Biochemist: The target is a putative O-methyltransferase from Gammaproteobacteria: MKLKELLEELETLGKENDASVEQKDRKYLNITRDTGEFLSVLIKAGAVRQVLEIGTSNGYSTLWIASALPEDGHVTTLEVSPFKISQAKSNFKRANLDHKITVVQMGAVDYLGQASRLYDLVFLDADRASYVQVADQIVSLIRPGGILVCDNAVSHAEELREFIDFVDSTGGFTTTTVPVGKGEFVACKKT

The starting minibinder is: SARDVSRSDLRLAYRMYKFFGGKPTRKQREYLVRRYGQEVTDALAEAFRRGLTADQFIRAVKA

All structures and binding effects here are predictions, so experiments might show something different.

The first trial makes the binder substitutions F19Y, F20Y, R34K and R35M. What happens?

Structural biologist: Binder Phe19 rests against target Asp136, Val139 and Phe166, and Phe20 against Phe166. Arg34 grazes target Asp165, while Arg35 meets Val132 and forms a salt bridge with Glu162. The variant is predicted to bind much more weakly, with no reliable placement. Added hydroxyls or the lost charge could be responsible.

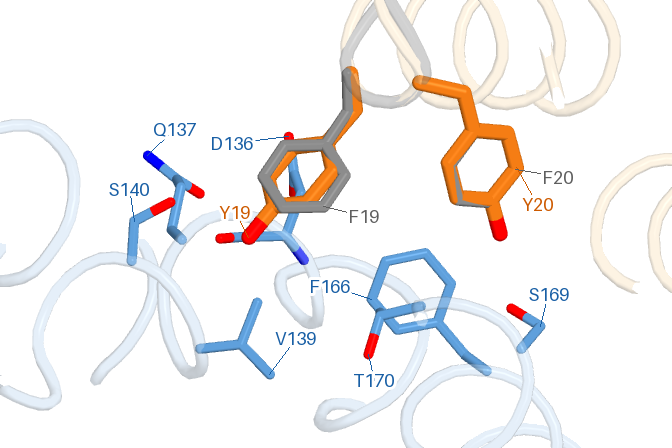
F19Y and F20Y overlaid on the earlier pose, with old side chains gray, new ones orange, and target residues, including Asp136, Val139 and Phe166, blue. Each close-up shows one of several predicted models, with close polar atoms joined by dashes; some don't hold up in repeat predictions, and the text doesn't count them.

Biochemist: What about R15F, F19Y, F20T and R35Y?

Structural biologist: This also involves binder Arg15, which hydrogen-bonds to the target's Gln133 backbone and pairs with Asp136. Predicted binding is far weaker than for the incumbent, still the starting design. No dependable pose emerges, perhaps because neither replaced arginine's salt bridge can survive.

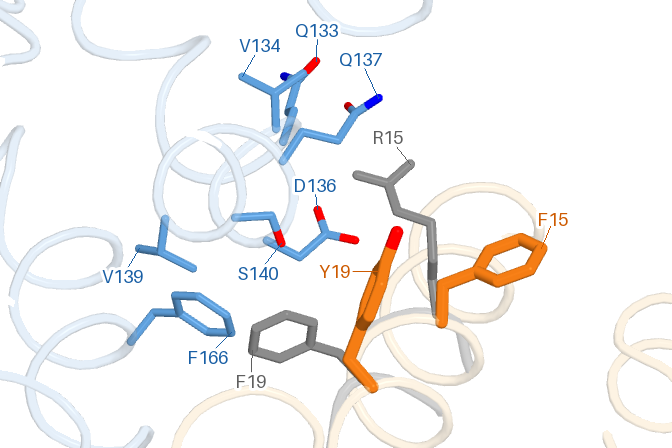
F19Y and R15F overlaid on the earlier pose near target Gln133, Asp136 and Phe166.

Biochemist: And L12F with R15N?

Structural biologist: Binder Leu12, like Arg15, touches target Gln133. This variant is expected to bind much more weakly, and its position is uncertain. Asparagine lacks arginine's reach and charge, though the bulkier phenylalanine may also hurt.

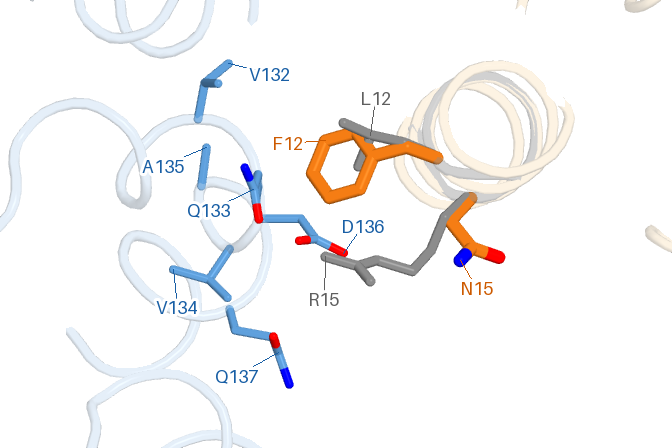
L12F and R15N overlaid on the earlier pose near target Gln133 and Asp136.

Biochemist: How do R15Q and R35Q fare?

Structural biologist: These arginines pair with target Asp136 and Glu162, respectively. Much weaker binding is predicted, without a convincing pose. Glutamine is polar but neutral, which suggests that charge or length matters at one or both positions.

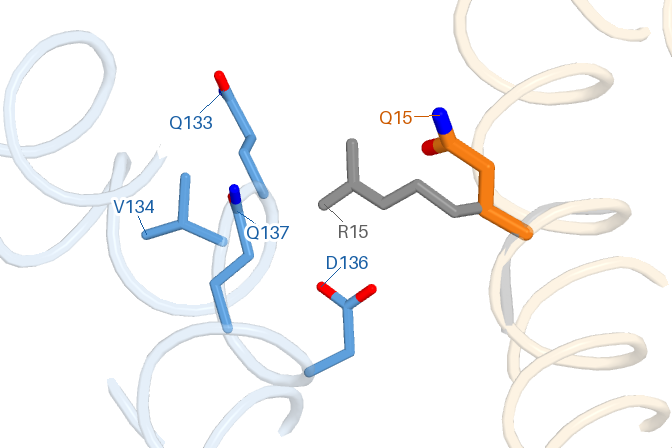
R15Q overlaid on the earlier pose near target Gln133 and Asp136.

Biochemist: What does Y31F do?

Structural biologist: Binder Tyr31 hydrogen-bonds to the target's Glu162 backbone and lies against Asp165, Phe166 and Ser169. The variant is predicted to bind more tightly and becomes the incumbent. Phe31 retains only the Asp165 and Phe166 contacts. Burying a hydroxyl means stripping away water, and the hydrogen bond may not repay that cost.

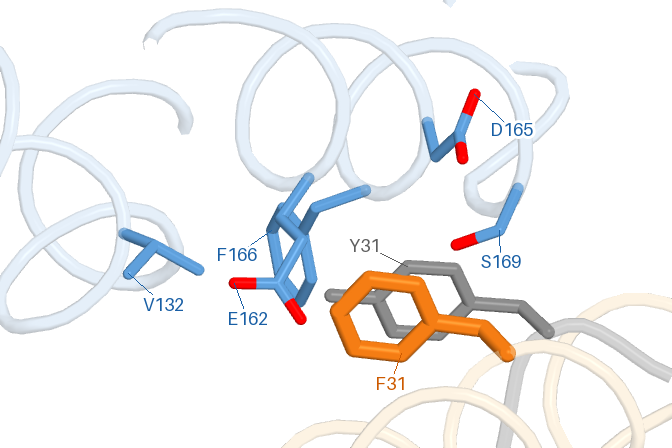
Y31F with target Glu162, Asp165, Phe166 and Ser169.

Biochemist: Suppose L12A, F19W, F20V and R34Y are added?

Structural biologist: Leu12 meets target Gln133, both phenylalanines meet Phe166, and Arg34 brushes Asp165. Modelled binding is far weaker, with no trustworthy arrangement. Enlarging one ring while removing its neighbour could spoil the fit around target Phe166, but no substitution is isolated.

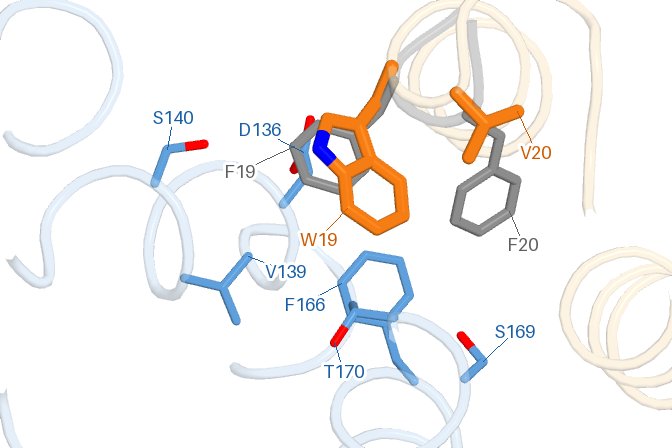
F19W and F20V overlaid on the earlier pose near target Val139 and Phe166.

Biochemist: And L12F alone?

Structural biologist: It replaces the leucine against target Gln133, and the design is predicted to bind much more weakly. Phe12 still touches Gln133, so the contacts don't explain the drop. A rigid ring may simply fit less comfortably.

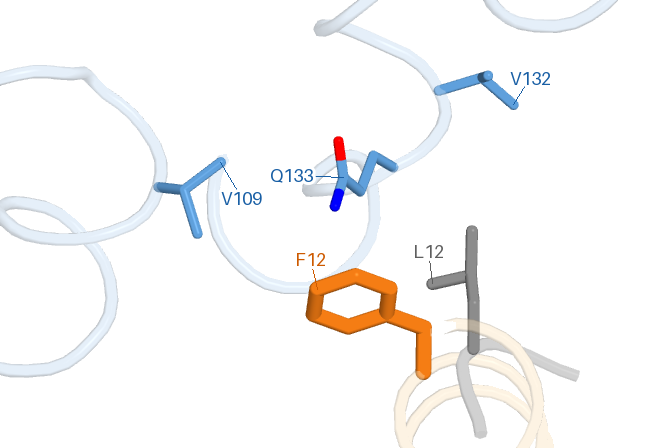
L12F with target Val109, Val132 and Gln133.

Biochemist: What comes of M16F and T41Y?

Structural biologist: In the incumbent, Met16 on the first helix touches target Val132 and Phe166, while Thr41 on the third makes no lasting contact. Tighter binding is predicted, and both substitutions carry forward. Phe16 meets target Asp136 and Phe166, binder Phe31 now reaches Val132, and Tyr41 stays off the interface. Another ring beside Phe166 plausibly improves packing, though Tyr41 could contribute indirectly.

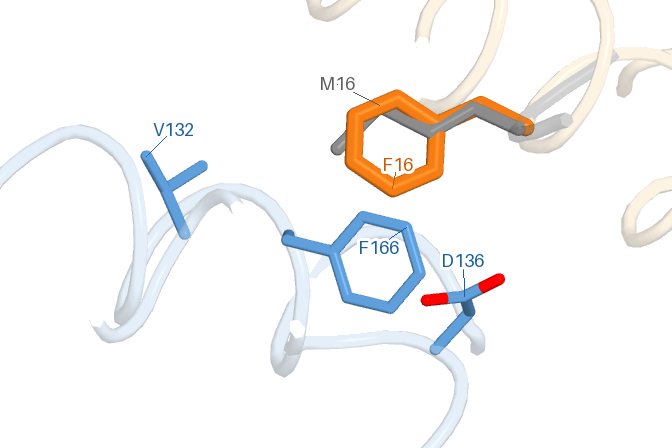
M16F with target Val132, Asp136 and Phe166.

Biochemist: How about Q28R with R34Y?

Structural biologist: Binder Gln28 touches target Ser169 and hydrogen-bonds to its backbone. Arg34 now forms a salt bridge with target Asp165, despite the like-charged Arg161 nearby. The pair is predicted to bind far more weakly. Arg28 keeps the Ser169 contacts and adds a hydrogen bond to the target's Thr170 backbone, while Tyr34 leans on Arg161. Losing the salt bridge may outweigh those gains.

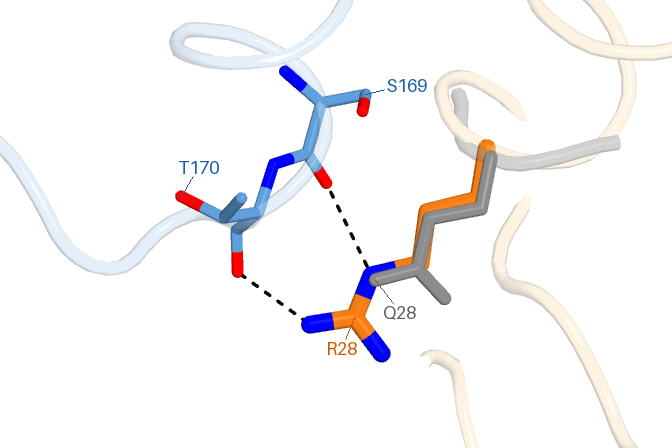
Q28R with target Ser169 and Thr170.

Biochemist: The next trial combines F20Y and R35G. What changes?

Structural biologist: Phe20 sits against target Phe166, and Arg35 against Val132 and Glu162. Computed binding is much weaker. Tyr20 keeps Phe166 and hydrogen-bonds to target Ser169, but Gly35 makes no steady contact. Elsewhere, binder Arg15 hydrogen-bonds to target Gln137, Phe16 gains Val132, and Phe31 trades Val132 for Glu162. Losing arginine's contacts probably hurts, and glycine may also loosen the helix.

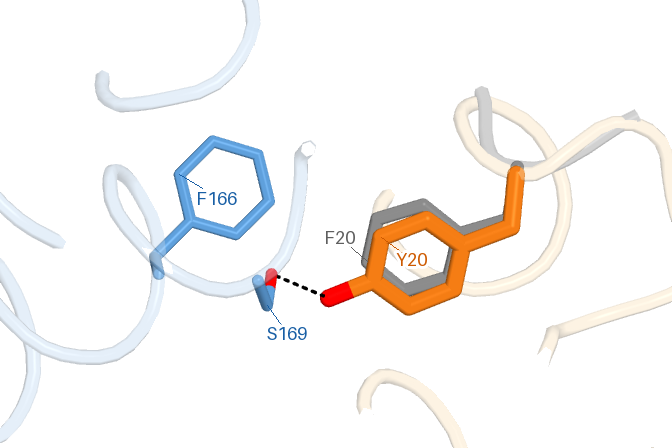
F20Y with target Phe166 and Ser169.

Biochemist: And L12G?

Structural biologist: This removes the side chain lying on target Gln133. The design is predicted to bind more weakly, though the drop is smaller than with L12F. Gly12 loses the contact. Together, these trials suggest that a medium-sized side chain suits this position.

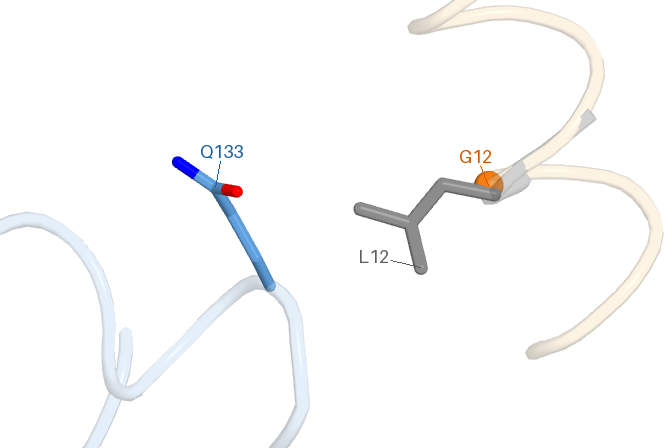
L12G with target Gln133.

Biochemist: What about S8A, R35K, Y36F and A45V?

Structural biologist: Of these binder residues, only Arg35 consistently touches the target, at Val132 and Glu162. Predicted to bind more tightly, this variant becomes the incumbent. Lys35 preserves those contacts, salt bridge included, and the others remain off the interface. Binder Lys27 stops packing against target Ser169, and Phe31 loses Val132. The contacts don't account for the gain, which might come from a steadier binder fold.

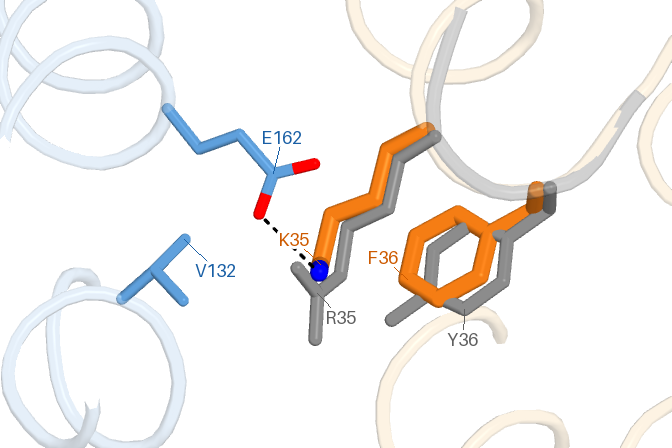
R35K and Y36F with target Val132 and Glu162.

Biochemist: How do R15E, F16D, F19M and R34Q compare?

Structural biologist: Binder Arg15, Phe16 and Phe19 all meet target Asp136, both rings touch Phe166, and Arg34 pairs with Asp165. The prediction is far weaker binding, with no credible pose. New carboxylates might repel Asp136, compounding the loss of rings and positive charges.

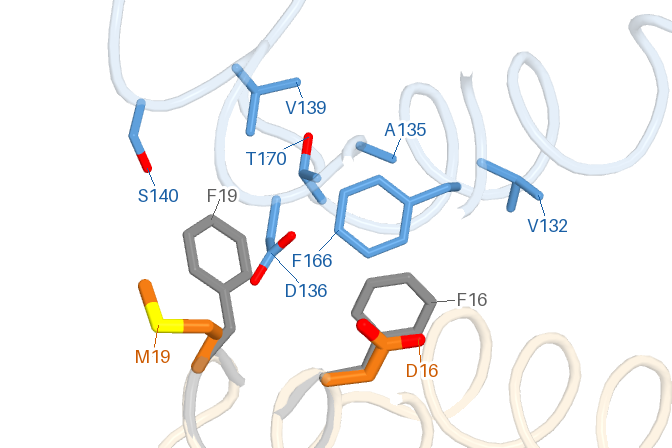
F19M and F16D overlaid on the earlier pose near target Asp136, Val139 and Phe166.

Biochemist: And F20M with K35F?

Structural biologist: Phe20 contacts target Phe166, while Lys35 lies along Val132 and pairs with Glu162. The variant is expected to bind much more weakly and cannot be placed reliably. Phenylalanine cannot form the salt bridge, and methionine may be a poor replacement for a flat ring.

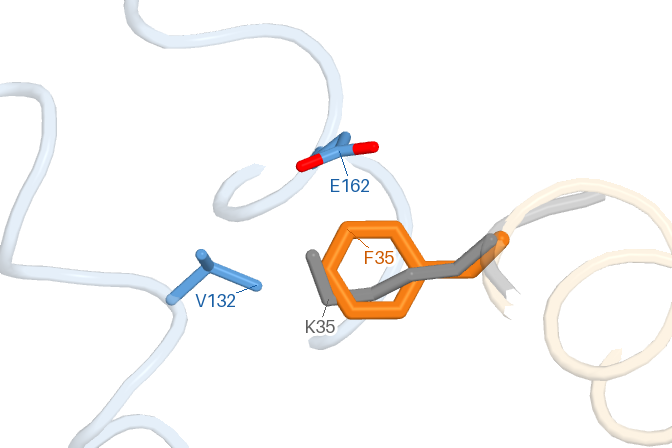
K35F overlaid on the earlier pose near target Val132 and Glu162.

Biochemist: What does F19I do?

Structural biologist: Binder Phe19 spans target Asp136, Val139 and Phe166. With isoleucine, predicted binding is much weaker. Ile19 keeps Asp136 and Phe166 but loses Val139, although binder Arg15 gains packing against Asp136, and Phe16 against Val132 and Ala135. The ring's reach toward Val139 therefore seems important.

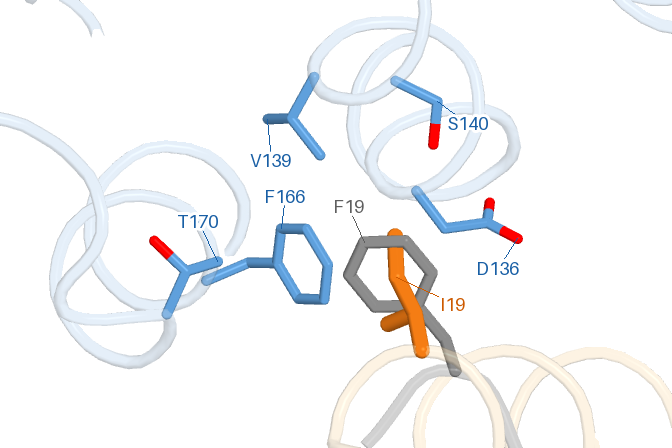
F19I with target Asp136, Val139 and Phe166.

Biochemist: Which design is best overall?

Structural biologist: The incumbent carrying S8A, M16F, Y31F, R35K, Y36F, T41Y and A45V. It is predicted to bind much more tightly than the start, with a confidently modelled interface. Its sequence is: SARDVSRADLRLAYRFYKFFGGKPTRKQREFLVRKFGQEVYDALVEAFRRGLTADQFIRAVKA

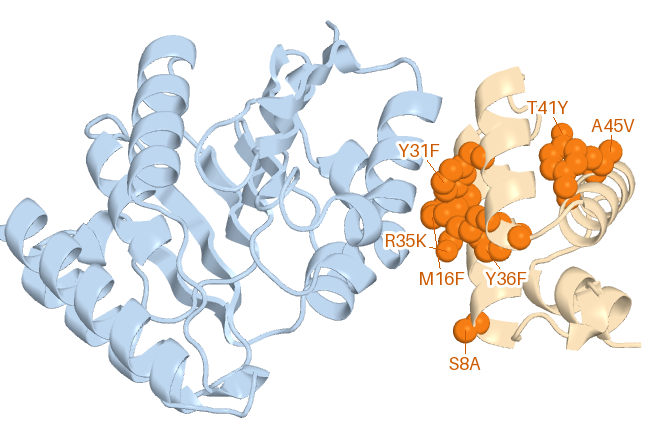
The final complex, with the target pale blue, the binder pale orange and side chains that differ from the start as orange spheres.

Biochemist: So what does this target want from a binder?

Structural biologist: The predictions favor a cluster of phenylalanines around target Phe166, supplied by binder positions 16, 19 and 20 on the first helix and 31 on the second. The clearest evidence is at 19, where phenylalanine beats isoleucine, and 31, where it beats tyrosine.

Around that cluster, they favor positive binder side chains facing target carboxylates: Arg15 with Asp136, Arg34 with Asp165, and lysine or arginine at 35 with Glu162. Those positions change only alongside others, so their individual importance is inferred. Binder Leu12 against target Gln133 and Gln28 against Ser169 complete the interface.

They disfavor phenylalanine or glycine at 12, along with combinations that remove those positive charges or swap the central phenylalanines for smaller, larger or more polar side chains. An extra hydrogen bond is no guarantee of tighter predicted binding when a salt bridge is lost in the same design.